# Editing a minibinder against a bacterial Fe2+/Zn2+ uptake regulation protein

Target, the Fe2+/Zn2+ uptake regulation protein: MKEYSTVSRAKIIEYLMDNCDKTVSVSDISAYLKAGGHQVNASTIYRFMDKLVSENKVIKYVSETMKTAVYQYVDTGHQCSEHLHLKCVECGGITHLDCHFMDEIKEHIYSEHGFLLQCKNSIIYGVCKECSKL

Starting binder: SDSMADVLIEMLEEILEMLKNSDDGDDDEEFMEAQETLYPLVEKFAERGQMTPEQWDKIEELFTQINALMQKRQS

This is the structural model for those sequences.
């Protein structure tokens, strides 16, 4: 009961939000909880993380090097219109994409293809208008 | 509708259900700690724009009901 408490789950969520720019492991989560005075078995943490993955709140990756799962918070609050960049493969020019339609595209890809675009620090590769005049 | 705020709502609903089914004051410290942990987390979600008005309304309702039940148990 106390190992799978509301406090422990809230602390896990806070940790995920505070580390949304990177992946975290169950070992990282366990260490964080222990530092806060909460001892939670790894199996209990895995169970909660699997629930969050099944509800599309967290993305699970399997590390090829470590053969362990790592997780990343799904940040649905960031707008793709504010964070995407375009890079021309011909000239190398980079342009910030300021287009609200990309938020609709992000939602479509998530709902129809099960893939959450992380638009922050993401790059779409293509050919700019100047280079395509050839 | 698919944000982590739905998980916070589920957790508050669990607390409310446990309070309705508990006649024992021995769990009150745990319920208080849970509320004290969840409230700042809810505020963080709101600050980051990760909560719809409908989710806000639901969470506010849940906290109100939980607070009312907790006050009765502490009388």
């Amino acid at each position: 009961m106390k190992e799978y408490s509301t406090v422990s789950r809230a602390k896990i969520i806070e940790y995920l939000m505070d580390n949304c720019d990177k992946t975290v492991s169950v070992s990282d989560i366990s260490a964080y909880l222990k530092a806060g005075g909460h001892q939670v078995n790894a199996s209990t943490i895995y169970r909660f993380m699997d629930k969050l993955v099944s509800e599309n709140k967290v993305i699970k990756y399997v590390s090829e090097t470590m053969k362990t799962a790592v997780y990343q918070y799904v940040d649905t609050g960031h707008q793709c219109s504010e964070h995407l960049h375009l890079k021309c493969v011909e000239c190398g020019g980079i342009t910030h994409l300021d287009c609200h339609f990309m938020d609709e595209i992000k939602e479509h890809i998530y709902s129809e293809h099960g893939f959450l675009l992380q638009c922050k620090n993401s790059i779409i590769y293509g050919v700019c208008k100047e280079c395509s005049k050839l | 509708s698919d944000s982590m705020a739905d998980v916070l709502i589920e957790m508050l609903e669990e607390i409310l259900e446990m309070l309705k089914n508990s006649d024992d004051g021995d769990d009150d410290e745990e319920f208080m700690e849970a509320q004290e942990t969840l409230y700042p987390l809810v505020e963080k979600f709101a600050e980051r724009g990760q909560m719809t008005p409908e989710q806000w309304d639901k969470i506010e309702e849940l906290f109100t009901q939980i607070n009312a039940l907790m006050q009765k148990r502490q009388s």

All structures and effects on binding here are a prediction model's plausible estimates, not measurements.

## Glu10→Phe and Arg48→Tyr

In the starting binder, our first baseline, Glu10 forms a salt bridge with target Lys51 near the like-charged Glu55, and Arg48 hydrogen-bonds to the backbone of target Met17. What if both turn aromatic?

The variant is predicted to be strongly deleterious, with no reliable binding pose. Losing these polar links may be responsible.

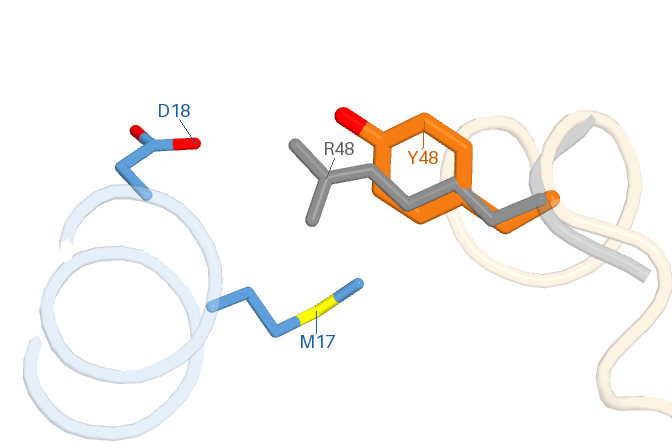
Arg48→Tyr is overlaid on the baseline pose, with the old side chain gray, the new one orange and target Met17 and Asp18 blue. Only one of the repeated predictions is pictured each time, with dashes for its possible hydrogen bonds; the text goes by what most predictions agree on, which may be fewer bonds.

## Met4→Leu and Leu8→Phe

In the binder's first helix, Met4 nestles among target Ile13, Leu52, Lys57 and Tyr73, while Leu8 grazes target Ile13. How do other hydrophobic residues fare?

This pair is predicted to be deleterious. Phe8 rests on target Ile13, but Leu4 exchanges target Ile13 and Leu52 for Met17. Branched leucine may fit this patch less well than flexible methionine.

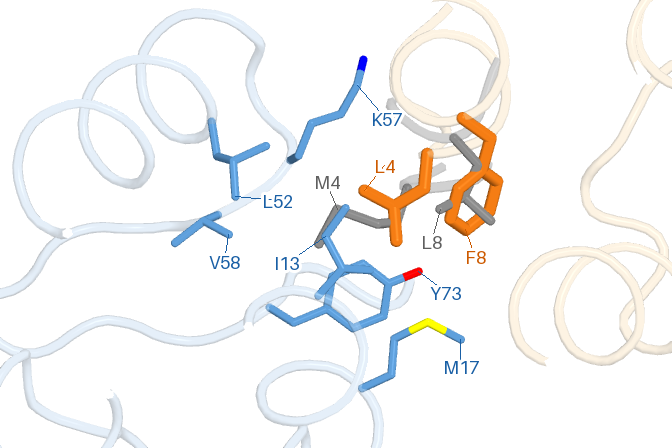
Met4→Leu and Leu8→Phe appear with target Ile13, Met17, Leu52, Lys57 and Tyr73.

## Met4→Asn, Glu10→Leu and Lys44→Arg

Binder Met4 covers the patch around target Ile13, Glu10 pairs with target Lys51, and Lys44 with target Glu14 and Asp18. What follows from editing all three?

A strongly deleterious effect is predicted, and the binder cannot be placed with confidence. Arginine preserves the charge, so the likelier causes are lost packing at position 4 and lost charge at position 10.

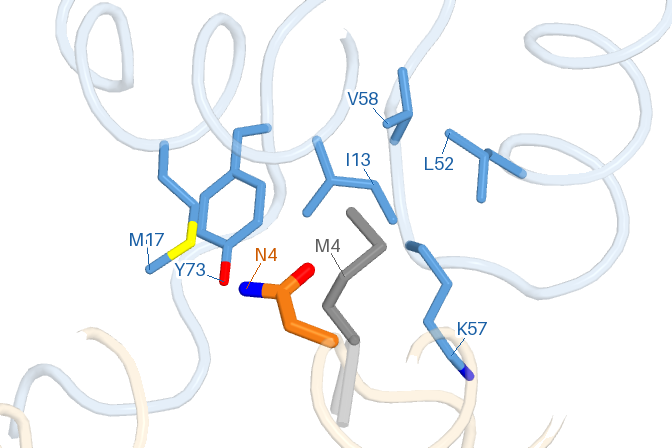
Met4→Asn is overlaid on the baseline pose beside target Ile13, Leu52, Lys57 and Tyr73.

## Asp2→Trp, Met4→Glu and Glu30→His

Binder Asp2 makes a backbone hydrogen bond to target Lys57, Met4 lies against target Leu52 and Tyr73, and Glu30 skims target Ser5. How does the interface take these replacements?

They are predicted to be highly deleterious, leaving the pose uncertain. Putting glutamate's charge on a largely nonpolar patch is a plausible cause, though no edit is isolated.

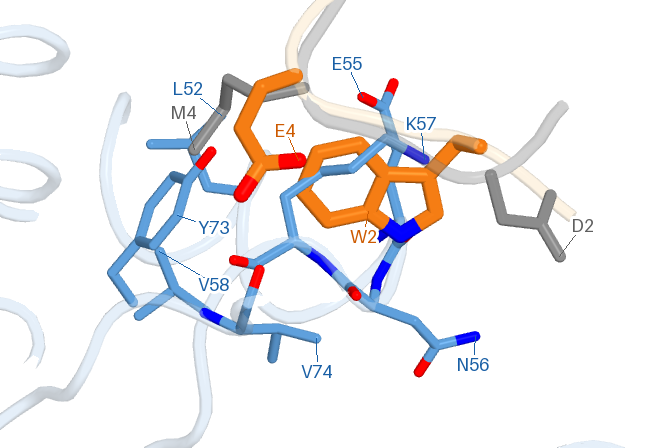
Met4→Glu and Asp2→Trp are overlaid on the baseline pose near target Leu52, Lys57 and Tyr73.

## Val7→Met and Phe45→Met

Binder Val7 touches target Ile13, Phe48, Leu52 and Lys57, and Phe45, on the second helix, covers target Ile13 and Met17. What does methionine do at both sites?

The prediction is deleterious. Neither methionine reaches target Ile13, and binder Glu10 loses its salt bridge. A longer side chain at position 7 may displace the first helix.

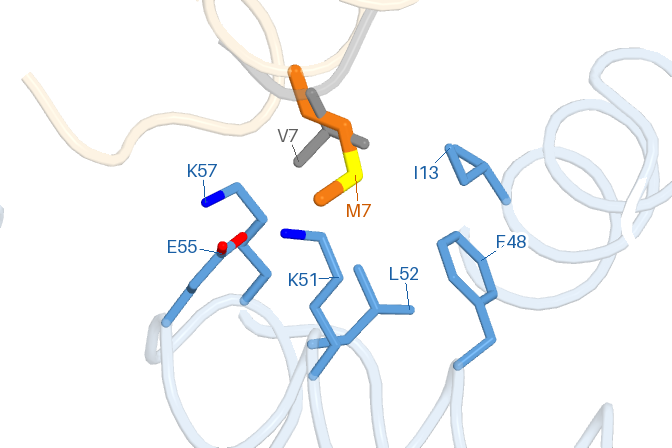
Val7→Met is shown among target Ile13, Phe48, Leu52 and Lys57.

## Ser3→Trp and Leu38→Asn

Binder Ser3 brushes target Lys57 and Thr76, while Leu38 sits on target Thr6 and Ala10. What if the first grows and the second turns polar?

Together the edits are predicted to be strongly deleterious. No dependable pose emerges, perhaps because asparagine is costly to bury or tryptophan crowds the binder's opening loop.

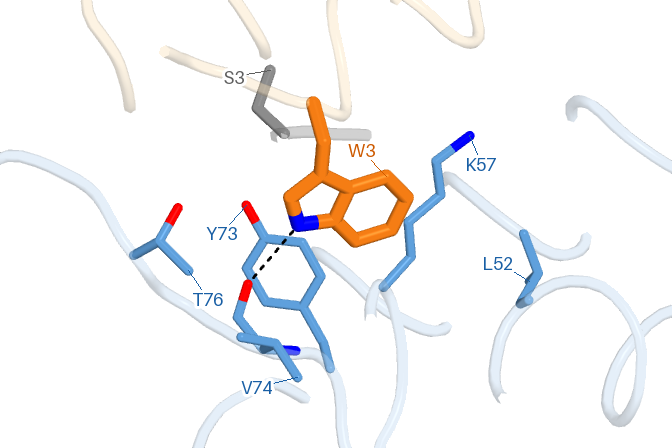
Ser3→Trp appears near target Lys57, Tyr73 and Thr76.

## Val7→Ala and Thr37→Ser

Binder Val7 meets the patch around target Leu52, and Thr37 lightly touches target Val7, Ala10 and Lys11. Does trimming them matter?

The change is predicted to be roughly neutral, so the baseline stays. Ala7 retains only target Lys57, and Ser37 settles against target Val7. Position 7 seems to tolerate shrinking, although the contacts do not explain why reduced packing costs so little.

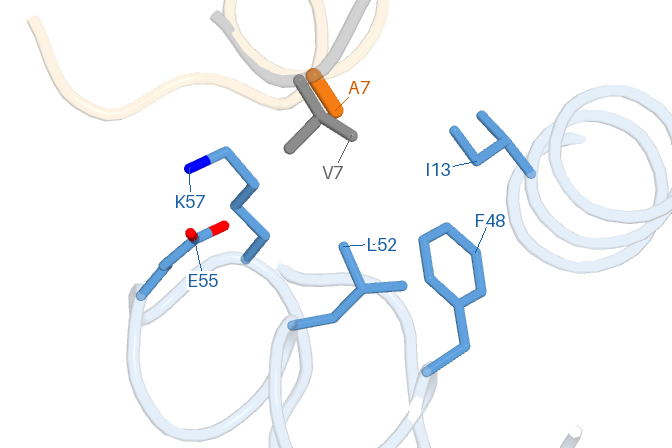
Val7→Ala is drawn with target Ile13, Phe48, Leu52 and Lys57.

## Leu8→Asp and Leu41→Ile

Binder Leu8 lies at the edge of target Ile13, and Leu41 spans target Ala10, Ile13 and Glu14. What comes of a new acid and a shifted branch?

The predicted effect is strongly deleterious, without a trustworthy pose. Aspartate suits neither helices nor nonpolar neighbours, making it the likelier cause, but isoleucine's shape could contribute.

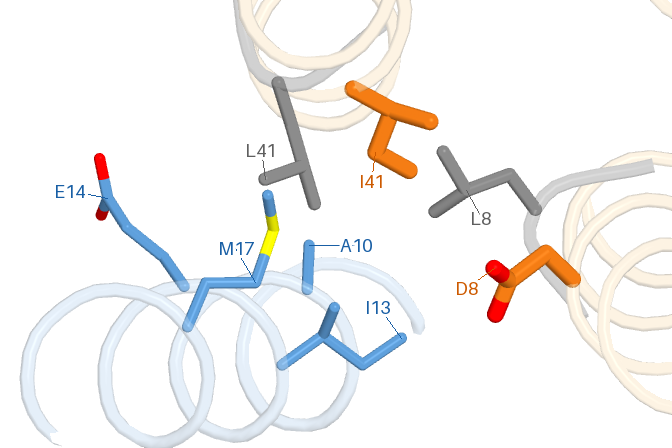
Leu41→Ile and Leu8→Asp are overlaid on the baseline pose by target Ala10, Ile13, Glu14 and Met17.

## Glu10→Ile and Phe45→Gln

Binder Glu10 pairs with target Lys51, and Phe45 leans on target Ile13 and Met17. What if the charged site becomes nonpolar and the nonpolar one polar?

This variant is predicted to be highly deleterious. Ile10 finds no lasting partner, and Gln45 trades its packing for a hydrogen bond to target Tyr73. That bond probably cannot repay the lost salt bridge and hydrophobic cover.

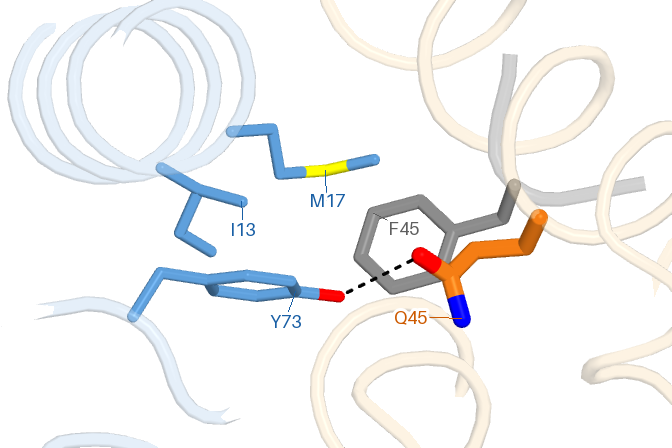
Phe45→Gln is shown with target Ile13, Met17 and Tyr73.

## Glu10→Asp and Leu41→Tyr

Binder Glu10 reaches target Lys51, and Leu41 lies across target Ala10, Ile13 and Glu14. How do a shorter acid and a large ring compare?

They are predicted to be strongly deleterious, and the binder's placement is unresolved. Aspartate may fall short of the lysine, or tyrosine may be too bulky against the target helix.

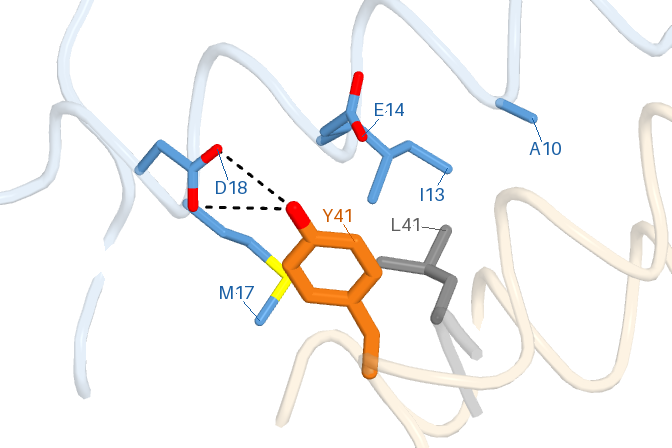
Leu41→Tyr appears beside target Ala10, Ile13, Glu14 and Met17.

## Met11→Gln and Leu38→Phe

Binder Met11 and Leu38 both contact target Thr6 and Ala10, and the methionine also reaches target Arg9. What happens with glutamine and phenylalanine there?

A deleterious result is predicted. Phe38 keeps leucine's partners, whereas Gln11 holds only target Arg9. Position 11 may need a nonpolar side chain, though the added ring could also matter.

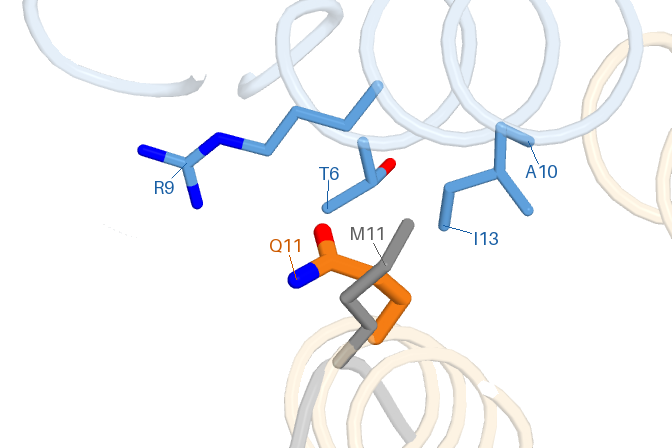
Met11→Gln is drawn with target Thr6, Arg9, Ala10 and Ile13.

## Leu38→Val and Gln50→Thr

Binder Leu38 rests on target Thr6 and Ala10, and loop residue Gln50 hydrogen-bonds to target Tyr73 and Asp75. What does shortening both do?

It is predicted to be strongly deleterious, with no convincing pose. Each residue keeps its general chemistry, which suggests that reach or shape matters at one site or both.

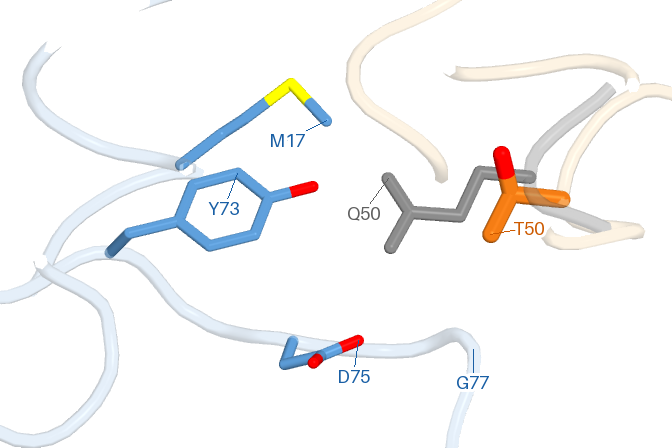
Gln50→Thr appears near target Met17, Tyr73, Asp75 and Gly77.

## Met18→Ser and Glu30→Gly

Binder Met18 has no consistent target partner, and Glu30 only skims target Ser5. Do smaller residues at these outlying sites make a difference?

The pair is predicted to be beneficial and becomes the baseline. Ser18 just reaches target Lys2, while Gly30 makes no lasting contact. These contacts do not explain the gain.

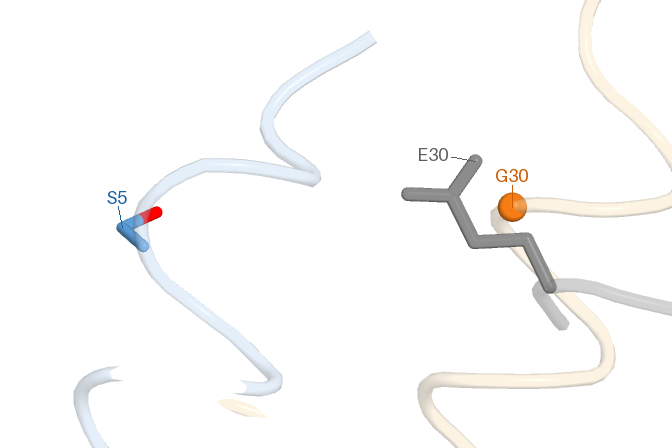
Glu30→Gly is shown beside target Ser5.

## Glu14→Asn, Asp27→Asn and Phe45→Tyr

Binder Glu14 forms a salt bridge with target Arg9, Asp27 sits near the like-charged target Glu3, and Phe45 covers target Ile13 and Met17. What if the acids become amides and the ring gains a hydroxyl?

The combination is predicted to be highly deleterious and yields no reliable pose. Losing the salt bridge or burying the hydroxyl may outweigh any relief from repulsion.

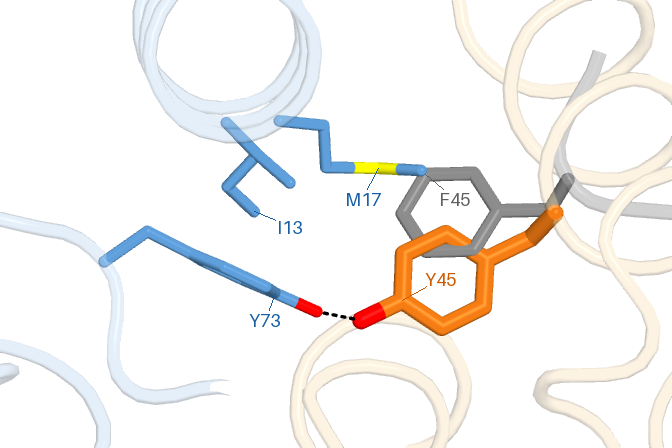
Phe45→Tyr is drawn with target Ile13, Met17 and Tyr73.

## Asp2→Glu and Val7→Pro

In this baseline, binder Asp2 brushes target Asn56 and Lys57, and Val7 contacts target Ile13, Leu52 and Lys57. How do a longer acid and a proline fare?

The prediction is strongly deleterious. Glu2 has no stable partner, and Pro7 loses target Ile13. Proline lacks a backbone amide hydrogen and may distort the first helix.

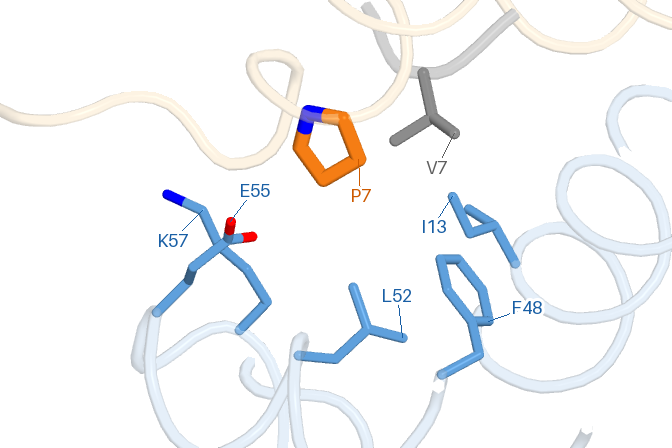
Val7→Pro appears among target Ile13, Phe48, Leu52 and Lys57.

## Asp2→Tyr, Val7→Leu and Gln50→Val

Binder Asp2 grazes target Lys57, Val7 sits on the patch around target Leu52, and Gln50 hydrogen-bonds to target Tyr73 and Asp75. What does more hydrophobic character bring?

A strongly deleterious outcome is predicted. Leu7 keeps only target Ile13, Tyr2 and Val50 make glancing contacts, and binder Glu10 loses its salt bridge. Crowding at position 7 and the missing hydrogen bonds may both contribute.

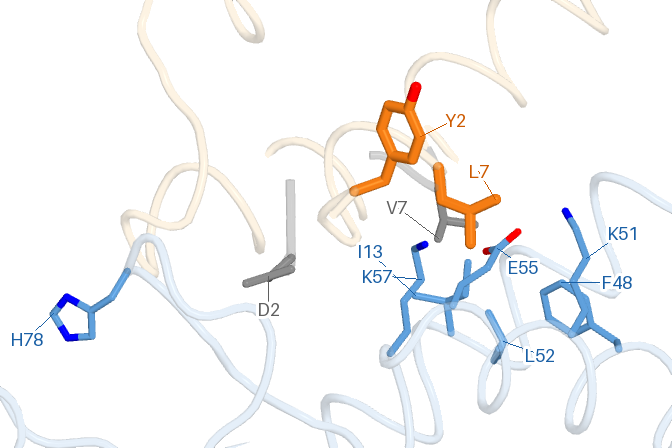
Val7→Leu and Asp2→Tyr are shown with target Ile13, Leu52, Glu55 and Lys57.

## Met11→Ile and Phe45→Met

Binder Met11 lies against target Thr6, Arg9 and Ala10, and Phe45 against target Ile13 and Met17. What if both change shape but stay nonpolar?

These edits are predicted to be beneficial and join the baseline. Ile11 keeps target Thr6 and Arg9, and Met45 keeps target Met17. Binder Ser3, Val7 and Leu8 gain contacts with target Lys57, Phe48 and Ile13 respectively, so the first helix may seat better. Met45 also appears in the deleterious variant with Val7→Met, which points to Met7 as the likelier problem there.

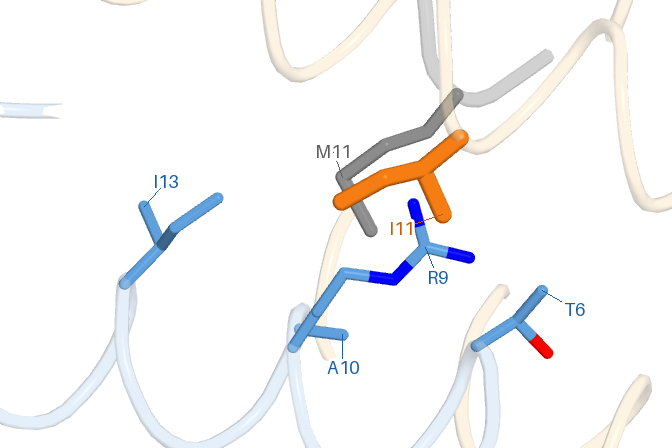
Met11→Ile is drawn beside target Thr6, Arg9, Ala10 and Ile13.

## Lys20→Gln, Asp28→Leu and Phe31→Gln

Binder Lys20 and Asp28 make no regular target contact, and Phe31 only brushes target Thr6. What comes of editing this fringe?

The variant is predicted to be beneficial, and all three edits are kept. Gln31 hydrogen-bonds to target Thr6, while Gln20 and Leu28 still lack partners. An amide plausibly suits threonine's hydroxyl better than a ring does, but the other edits may act through the binder's own fold.

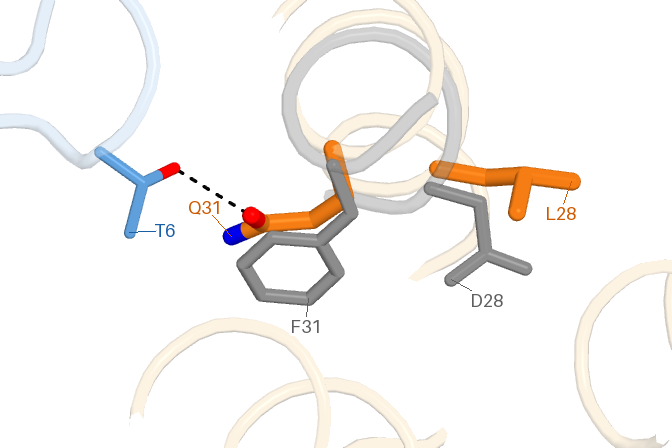
Phe31→Gln and Asp28→Leu appear with target Thr6.

## The design with Met11→Ile, Met18→Ser, Lys20→Gln, Asp28→Leu, Glu30→Gly, Phe31→Gln and Phe45→Met

This last variant is the best overall, and its accumulated edits are predicted to be strongly beneficial relative to the start, with a confidently modelled interface.

Final binder: SDSMADVLIEILEEILESLQNSDDGDDLEGQMEAQETLYPLVEKMAERGQMTPEQWDKIEELFTQINALMQKRQS

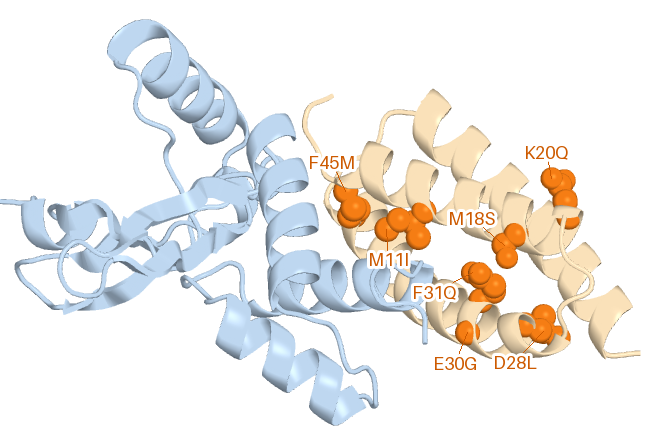
The final complex shows the target in pale blue, the binder in pale orange and the side chains changed from the start as orange spheres.

Because edits always come in groups, preferences at single positions are inferences. On the binder's first helix, the predictions favor nonpolar side chains: Met4 against target Ile13 and Tyr73, valine or alanine at position 7 beside target Lys57, Leu8 on target Ile13, and Ile11 on target Thr6 and Arg9. They also favor glutamates at binder positions 10 and 14, pairing with target Lys51 and Arg9.

On the second helix, they favor Leu38, Leu41 and Met45 along the target's Ala10, Ile13 and Met17. Polar binder residues border this strip: Gln31 meets target Thr6, Lys44 meets target Asp18, and Gln50 in the following loop meets target Asp75.

The predictions disfavor variants that put polar or charged residues into the nonpolar contacts, replace those salt-bridging glutamates, shorten Gln50, or place proline or a larger side chain at binder position 7.